Biochemist: The target is a helix-turn-helix transcriptional regulator from Bacteroidota, possibly just one domain of it. The binder is an antibody Fv.

Target: MKSNLKYNRIKIVLLEQERSSKWLSERINKDKSTVSRWCTNDMQPSVETLFQIAEALNVSPKDLLNDLFVQENS

Starting design: VH: QVQLQQSGPEDVKPGASVKISCKASGYSFTDEEEGINWVKQSPGKGLEWLAHIVVTGKATYNPSLKSRATLTVDKSSSTVYLELRSLTSEDSSVYYCARFNVEEDLGKLQYWGQGTTVTVSS VL: DIVMTQTPSSLPVSLGDQASISCRSSQSLLYSDGNSDLEWYLQKPGQSPKLLIYKGSNRFSGVPDRFSGSGSGTDFTLKISRVEAEDLGIYYCFQDEQRPYTFGAGTKLELK

The predicted pose of the binder on its target:
């Protein structure tokens, strides 16, 4: 049984940049199926790949991660 | 049968603000693939891309707006709002909203609203 | 910013003529699948712009086959094989590869 936790927000950042998952796969030279699995959180990119994604989208690598454990402090 | 219905024309004075609405129907606006782009057309002039907002509420603006614009989204009513502040006569234009879906591969301005005329007169 | 240079600015025609409109981008718009991030729009008098061609050469749904888009990278052409009265208006090219997205200045297709 795998977790339903959404560790990454790659799909959301792509949307906010108006870039398709196809665009990302071509920009960083990865298979479309691999990028699709990142977008659904069925699979996670390596840390190195996360930095490549961030560079392609011109965002901080931390913008590609959900704040799963932070919301309890205001 | 995608439709984007914009609010009616606005006549305002220099220095005022205006808020234009764009209501989406005929498709699911709440999908994490959907957004709205805004385009300005000045009288007798061409088209200028202004900004986009996506269903998450994140907006990106053309620097030409000089921070005078705010986009917001109300997901419950499938409506996007463009607020323009500190209006001058140069802001007298027709403003269009246009649908975008990131995965449909049809460009960023797939379907257009009917336009909203803003007239800034002294 | 990517500058879109559109020529001519005005194109007078007779009905039934072939028409050709050129658009050049200051940077390549080529997508890896061989398409380019370039669209063509027609704005008829009193109407919103309508999508004609997407990704350089693909006709949008309902667009007659007398419209064709060609070119790749930086140089693009829209052709109308036989101009009809409903084709009159202002044609714009548009790049959506890089923000800010930018339009050409427009080409007015009008009767002689």
């Amino acid at each position: 049984m795998k977790s339903n936790l959404k560790y990454n927000r790659i799909k959301i950042v792509l949307l906010e940049q108006e870039r398709s998952s196809k665009w990302l796969s071509e920009r960083i030279n990865k298979d479309k199926s691999t990028v699709s699995r990142w977008c659904t959180n069925d699979m996670q990119p390596s840390v190195e790949t996360l930095f490549q994604i961030a560079e392609a989208l011109n965002v901080s690598p931390k913008d590609l991660l959900n704040d799963l454990f932070v919301q309890e402090n205001s | 049968q995608v439709q984007l219905q914009q609010s009616g024309p606005e006549d305002v004075k220099p220095g005022a603000s205006v808020k234009i609405s764009c209501k989406a129907s005929g498709y699911s606006f709440t999908d994490e693939e959907e957004g709205i782009n805004w385009v300005k057309q000045s009288p007798g002039k061409g088209l200028e891309w202004l900004a986009h907002i996506v269903v998450t509420g994140k907006a990106t603006y053309n620097p030409s707006l000089k921070s005078r614009a705010t986009l917001t989204v109300d997901k419950s009513s499938s409506t996007v709002y463009l607020e323009l502040r500190s209006l001058t006569s140069e802001d007298s234009s027709v403003y269009y909203c246009a649908r975008f879906n990131v995965e449909e591969d049809l460009g960023k301005l797939q379907y257009w609203g009917q336009g909203t005329t803003v007239t800034v007169s002294s | 910013d990517i500058v879109m240079t559109q020529t001519p600015s005005s194109l007078p025609v007779s009905l039934g003529d072939q028409a050709s409109i050129s658009c050049r981008s200051s940077q390549s718009l080529l997508y890896s699948d061989g398409n380019s991030d370039l669209e063509w729009y027609l704005q008829k008098p009193g109407q919103s712009p309508k999508l004609l061609i997407y990704k350089g050469s693909n006709r949008f749904s309902g667009v007659p086959d007398r419209f064709s888009g060609s070119g790749s990278g930086t140089d693009f052409t829209l052709k109308i094989s036989r101009v009809e009265a409903e084709d009159l208006g202002i044609y714009y090219c548009f790049q959506d590869e890089q923000r800010p997205y930018t339009f050409g200045a427009g080409t007015k297709l009008e009767l002689k």

Where is the site?

Structural biologist: It spans two helices and the loop between them, roughly Lys11 to Arg27. Every structure and binding outcome here comes from computation, not experiment. Numbering is sequential along each chain. Binder residues are marked VH or VL, and unmarked residues are the target's.

Biochemist: Take VH H52K, VH V102R and VL E97W. The histidine lies against Glu18, the valine against Leu15 and Glu18, and the glutamate salt-bridges Arg19. Stronger or weaker?

Structural biologist: Much weaker, by prediction. No reliable pose emerges, so contacts cannot explain it.

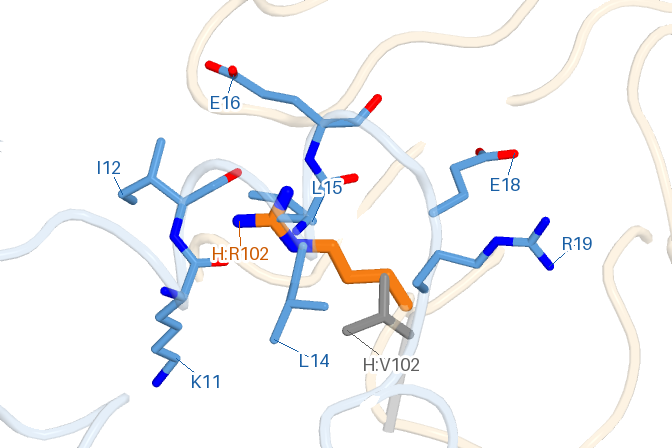
VH V102R overlaid on the earlier pose near Leu15 and Glu18, with the old side chain gray, the new orange and target residues blue. In every panel, a dashed line is a polar contact in that particular model; the text counts only contacts that most of the models share.

Biochemist: Can I order VH G35S, VH V102I and VL L30Q without losing binding? Only the valine makes steady contact.

Structural biologist: Yes, predicted binding improves. VH Ser35 hydrogen-bonds to Glu18, VH Ile102 extends its packing to Arg19, and VL Gln30 grazes Arg27. An added donor and a fuller hydrophobic contact plausibly help. This becomes the parent sequence, on which later variants build.

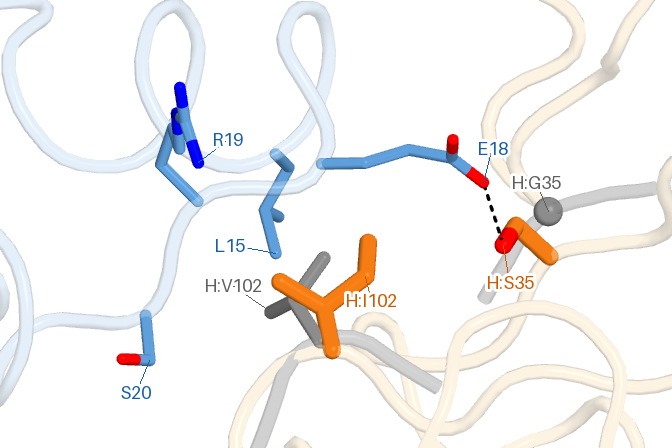
VH V102I and VH G35S with Leu15, Glu18 and Arg19.

Biochemist: Do VH I102P, VH D105K and VL Y31N tighten the hold? Besides the isoleucine's contacts, the aspartate skims Ser20 and the tyrosine rests on Trp23 and Arg27.

Structural biologist: Seemingly not; the predicted grip loosens drastically, with no dependable pose. Proline may distort CDR-H3, but that is conjecture.

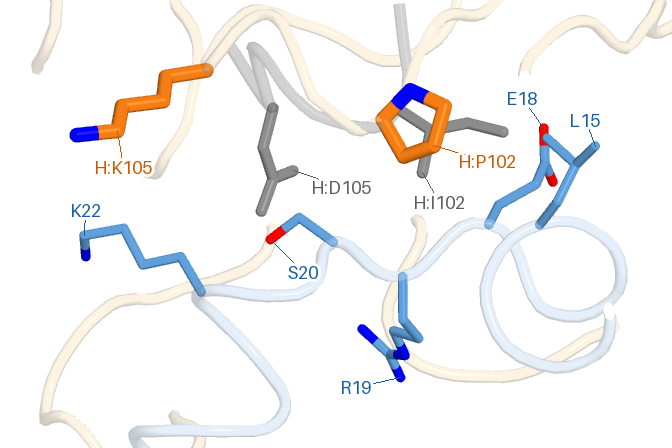
VH I102P and VH D105K near Leu15, Glu18, Arg19 and Ser20.

Biochemist: True or false: VH N37D, VL E97I and VL R99S cost binding. The asparagine hydrogen-bonds to Glu18, the glutamate pairs with Arg19 and Arg27, and the arginine contacts Gln17 and the Glu16 backbone.

Structural biologist: True, the predicted loss is large. The pose shifts and both VL positions largely disengage. VH Asp37 puts negative charge beside Glu18, probably repelling it.

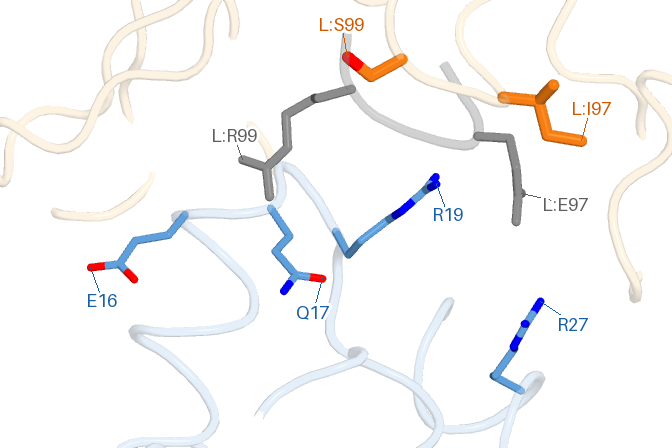
VL E97I and VL R99S with Glu16, Gln17, Arg19 and Arg27.

Biochemist: How does it bind after VH K58M, T60K and I102L? The lysine leans on Glu16, the threonine brushes it, and the isoleucine covers Leu15, Glu18 and Arg19.

Structural biologist: Less well, in the model. VH Met58 still meets Glu16 and VH Lys60 finds no partner. VH Leu102 keeps Leu15 but trades Glu18 and Arg19 for Lys11 and Ser21, so branching may matter.

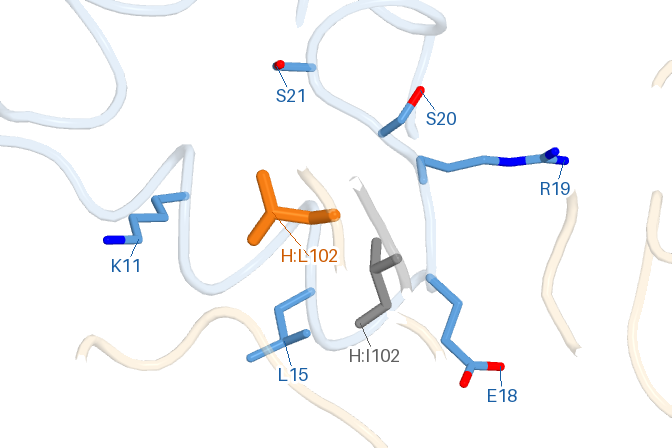
VH I102L with Lys11, Leu15, Glu18, Arg19 and Ser21.

Biochemist: Stronger or weaker with VH E33I, VL Q30L and VL E97K? The VH glutamate bridges Lys11 and touches Leu15, the glutamine grazes Arg27, and the VL glutamate pairs with both arginines.

Structural biologist: Neither; predicted binding is comparable. Those salt bridges vanish, but the pose shifts and new hydrogen bonds, VH His52 to Glu18 and VH Asp31 to Lys11, may compensate. The parent sequence stays.

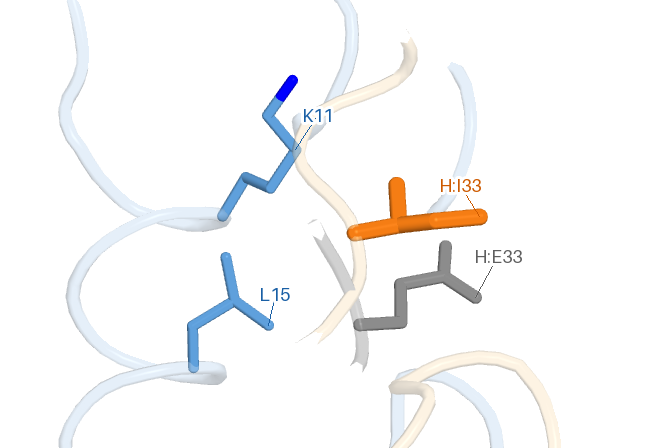
VH E33I with Lys11 and Leu15.

Biochemist: Are VH F100K, VH E103T and VL Q30E safe to order? The phenylalanine flanks Glu18, the glutamate engages Lys11, Ser20 and Ser21, and the glutamine skims Arg27.

Structural biologist: No, predicted binding drops. VH Lys100 meets Glu18 without a salt bridge, and VL Glu30 is idle. VH Thr103 only brushes Ser20, probably lacking the reach and charge for the old network.

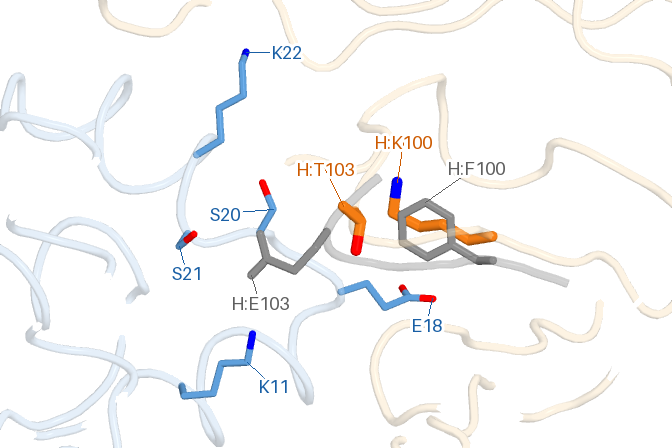
VH E103T and VH F100K with Lys11, Glu18, Ser20 and Ser21.

Biochemist: Is the hold tighter with VH E33L, VH S35G and VL D37L? The old residues bond to Lys11, Glu18 and Arg19, respectively.

Structural biologist: Seemingly not; the modelled grip loosens. Both leucines make only glancing contact, and glycine has no hydroxyl for Glu18. Losing these polar pairings together likely hurts.

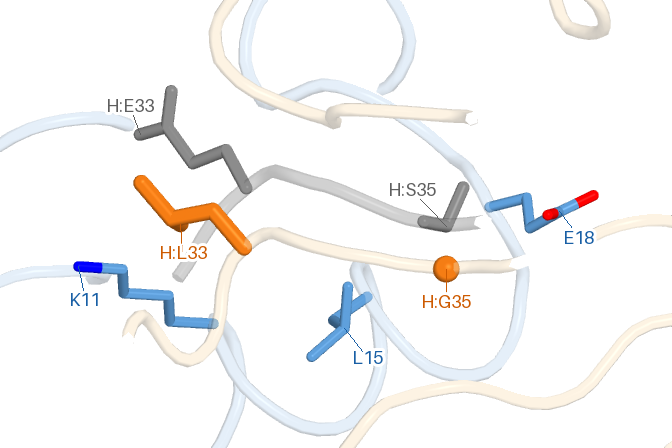
VH E33L and VH S35G with Lys11, Leu15 and Glu18.

Biochemist: True or false: VH T30S, VL Y31F and VL E97Y cost binding. The threonine has no partner, the tyrosine rests on Trp23 and Arg27, and the glutamate bridges both arginines.

Structural biologist: False; binding is predicted to hold, and the parent sequence stays. In a shifted pose, VL Phe31 lies against Arg19 while VL Tyr97 hardly reaches it. New VH His52 contacts with Glu16 and Glu18 may offset the losses.

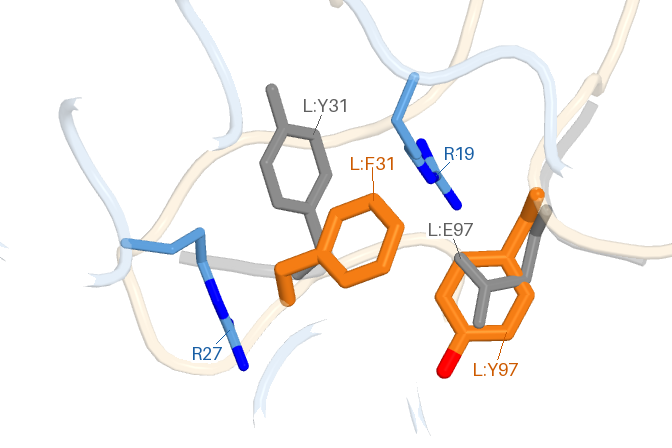
VL Y31F and VL E97Y with Arg19 and Arg27, the old binder overlaid on the new pose.

Biochemist: How does it fare after VH T60Y, VH F100G and VL Q30Y? They replace light touches on Glu16 and Arg27 and the ring beside Glu18.

Structural biologist: Less well, by prediction. VH Tyr60 gains a bond to the Glu16 backbone, but the other two touch nothing steadily. VH Asn37 also releases Glu18, perhaps because the missing ring supported that pocket.

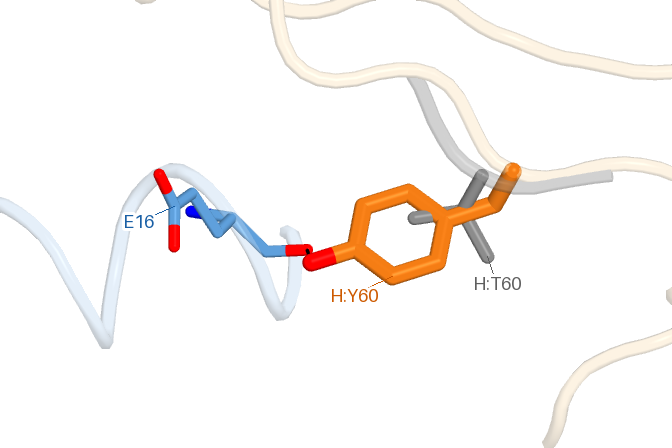
VH T60Y with Glu16.

Biochemist: Stronger or weaker with VH E33S, VH K58Y and VL D33K? The glutamate contacts Lys11 and Leu15, the lysine leans on Glu16, and the aspartate now has no steady partner.

Structural biologist: Predicted stronger, making this the parent sequence. VH Tyr58 lies against Glu16, and VH His52 gains a bond to that residue's backbone. VH Ser33 gives up the salt bridge, and VL Lys33 makes no steady contact. The ring may seat Glu16 better, though no substitution is isolated.

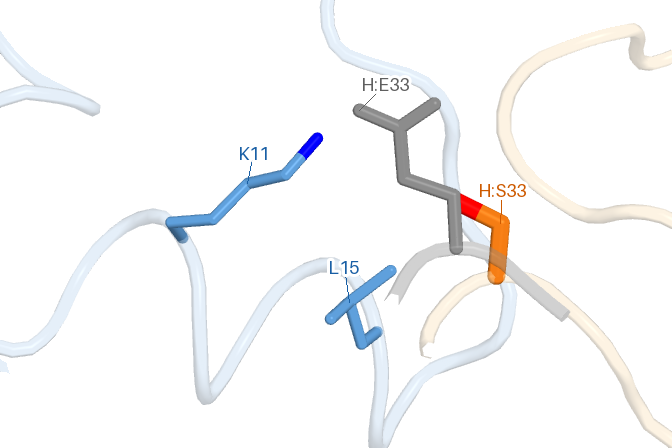
VH E33S with Lys11 and Leu15.

Biochemist: Can I order VH S35D, N37Y and Y58H without worry? The first two replace hydrogen bonds to Glu18, the third the ring on Glu16.

Structural biologist: No, predicted binding falls steeply, leaving no trustworthy pose. An acid and a bulky ring beside Glu18 could repel and crowd it.

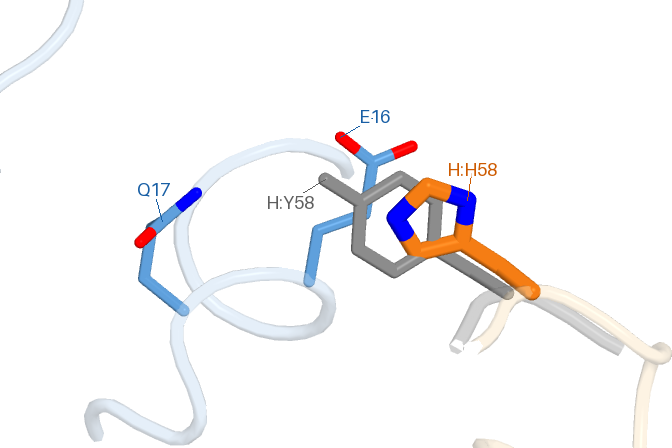
VH Y58H overlaid on the earlier pose near Glu16 and Gln17.

Biochemist: Do VH T30S, VH Y58K and VL D37Y grip more tightly? The threonine is free, the tyrosine covers Glu16, and the aspartate bonds to Arg19 and Trp23.

Structural biologist: Seemingly not; the computed grip loosens, although VH Lys58 salt-bridges Glu16. VL Tyr37 keeps the Trp23 bond but cannot pair with Arg19's charge, and VH Ile102 leaves Glu18 and Arg19. Those losses may outweigh the gain.

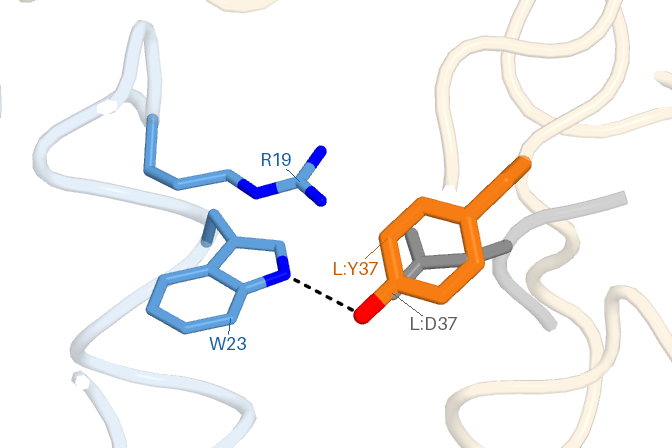
VL D37Y with Arg19 and Trp23.

Biochemist: True or false: VH S35G, VH E103P and VL D37S cost binding. The serine bonds to Glu18, the glutamate to Lys11 and Ser21, and the aspartate to Arg19 and Trp23.

Structural biologist: True, in the prediction. All those bonds disappear, probably because none of the replacements has the polar reach to make them.

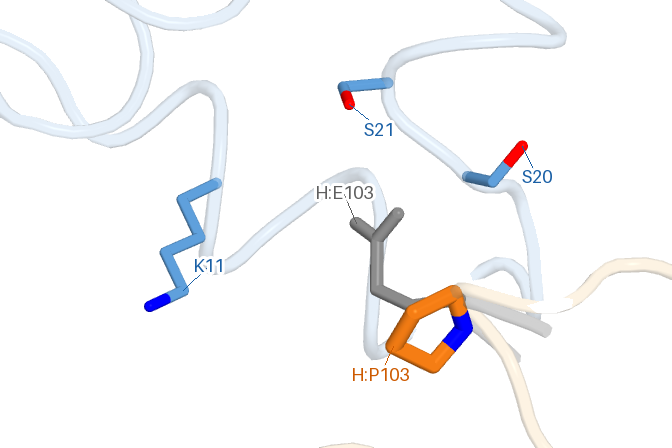
VH E103P with Lys11, Ser20 and Ser21.

Biochemist: How does it bind after VH D105L, VL D37E and VL E97W? The VH aspartate now hydrogen-bonds to Ser20, both VL acids bridge Arg19, and VL Asp37 also bonds to Trp23.

Structural biologist: Far less well, by prediction. VL Glu37 preserves both interactions, VL Trp97 settles against Trp23 and Arg27, and VH Leu105 moves to Lys22. Lost bonds to Ser20, Arg19 and Gln17 may contribute, but hardly explain so large a drop.

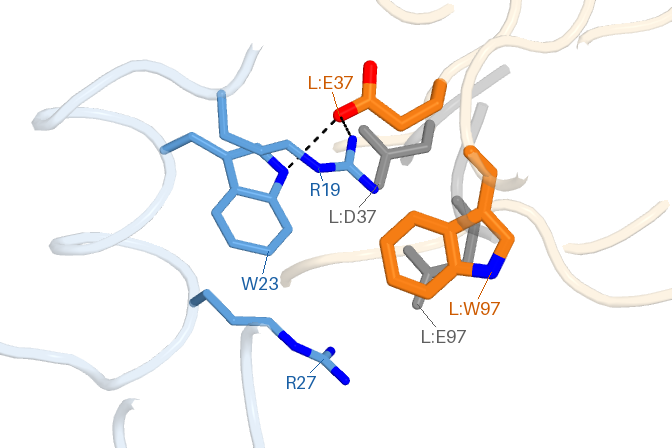
VL E97W and VL D37E with Arg19, Trp23 and Arg27.

Biochemist: Stronger or weaker with VH Y58K, I102L and K108Y? The tyrosine covers Glu16, the isoleucine spans Leu15, Glu18 and Arg19, and the lysine bonds to the Glu18 backbone.

Structural biologist: Predicted weaker. VH Leu102 keeps all three contacts this time, so branching alone is a doubtful explanation. VH Tyr108 disengages. VH Lys58 again bridges Glu16 while VH His52 loses its backbone bond there, possibly a poor exchange.

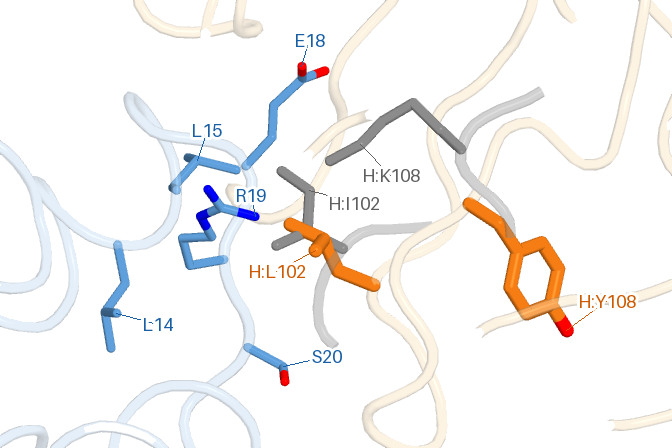
VH I102L and VH K108Y with Leu15, Glu18 and Arg19.

Biochemist: Could I safely order VH H52K, VL Y31D and VL S32Y? The histidine contacts Glu16 and Glu18, the tyrosine Trp23, and the serine Glu26.

Structural biologist: No, predicted binding drops sharply. VL Asp31 loses contact, while VL Tyr32 reaches Trp23 and Glu26. VH Lys52 salt-bridges Glu18, but the pose shifts and VH Ser35, Asn37 and Phe100 all let go of it. One ion pair apparently cannot replace that pocket.

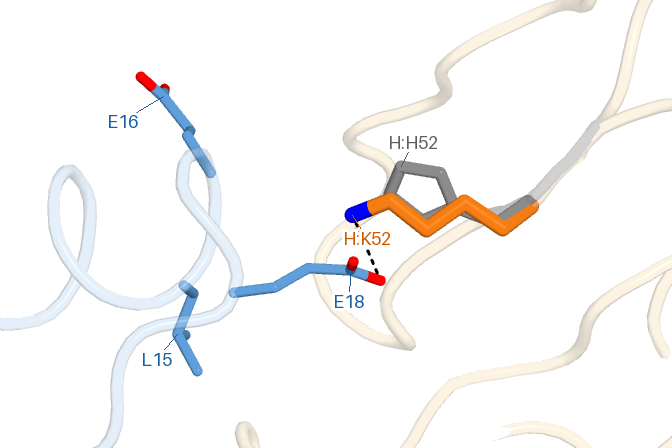
VH H52K with Leu15, Glu16 and Glu18, the old binder overlaid on the new pose.

Biochemist: Do VH Y58H, VL Y31H and VL R99K hold more tightly? The tyrosines rest on Glu16 and Trp23, respectively, and the arginine bonds to Gln17 and the Glu16 backbone.

Structural biologist: Seemingly not; the predicted grip loosens, even with VL His31 bonding to Trp23, Glu26 and Arg27. VH His58 still meets Glu16, but VL Lys99 and VH His52 lose their bonds there. Lysine probably cannot reproduce arginine's several donor groups.

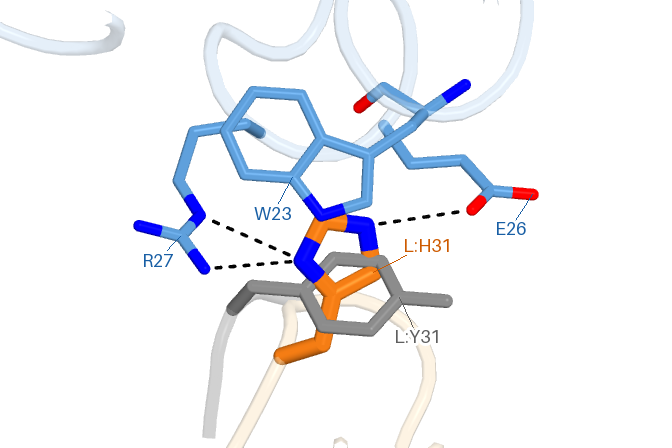
VL Y31H with Trp23, Glu26 and Arg27.

Biochemist: Which design comes out best overall?

Structural biologist: The one carrying VH E33S, G35S, K58Y and V102I with VL L30Q and D33K. It is predicted to bind far better than the start, with a confidently modelled interface.

Final design: VH: QVQLQQSGPEDVKPGASVKISCKASGYSFTDESESINWVKQSPGKGLEWLAHIVVTGYATYNPSLKSRATLTVDKSSSTVYLELRSLTSEDSSVYYCARFNIEEDLGKLQYWGQGTTVTVSS VL: DIVMTQTPSSLPVSLGDQASISCRSSQSLQYSKGNSDLEWYLQKPGQSPKLLIYKGSNRFSGVPDRFSGSGSGTDFTLKISRVEAEDLGIYYCFQDEQRPYTFGAGTKLELK

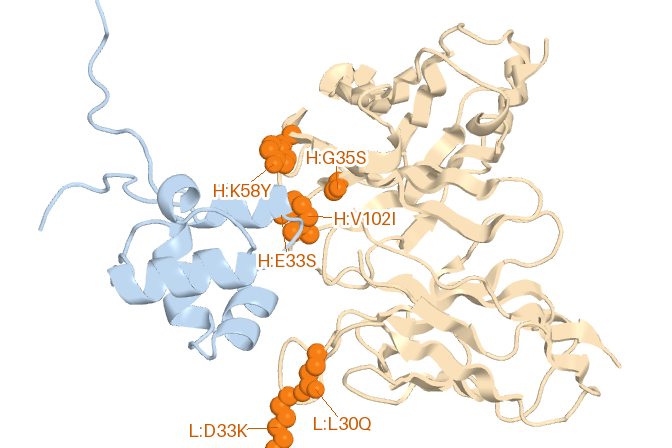
The final complex, target pale blue and binder pale orange, with side chains that differ from the start as orange spheres.

Biochemist: What does this target want from a binder?

Structural biologist: The predictions favor enclosing Glu18 with neutral donors, VH Ser35, VH Asn37 and VL Tyr101, alongside the rings of VH His52 and Phe100. They favor isoleucine at VH 102 across Leu15 and the loop, tyrosine at VH 58 against Glu16, and arginine at VL 99 for Gln17 and the neighboring backbone.

Acids suit the rest: VH Glu103 for Lys11 and Ser21, VH Asp105 for Ser20, and VL Asp37 for Arg19 and Trp23. VL Glu97 also pairs with Arg19, but seems replaceable if the pose adjusts. VL 31 appears to prefer a six-membered aromatic ring.

The predictions disfavor acids or added bulk in the Glu18 pocket, proline at VH 102 or 103, and trading established hydrogen bonds for a lone salt bridge. Since substitutions always come in groups, each preference remains an inference.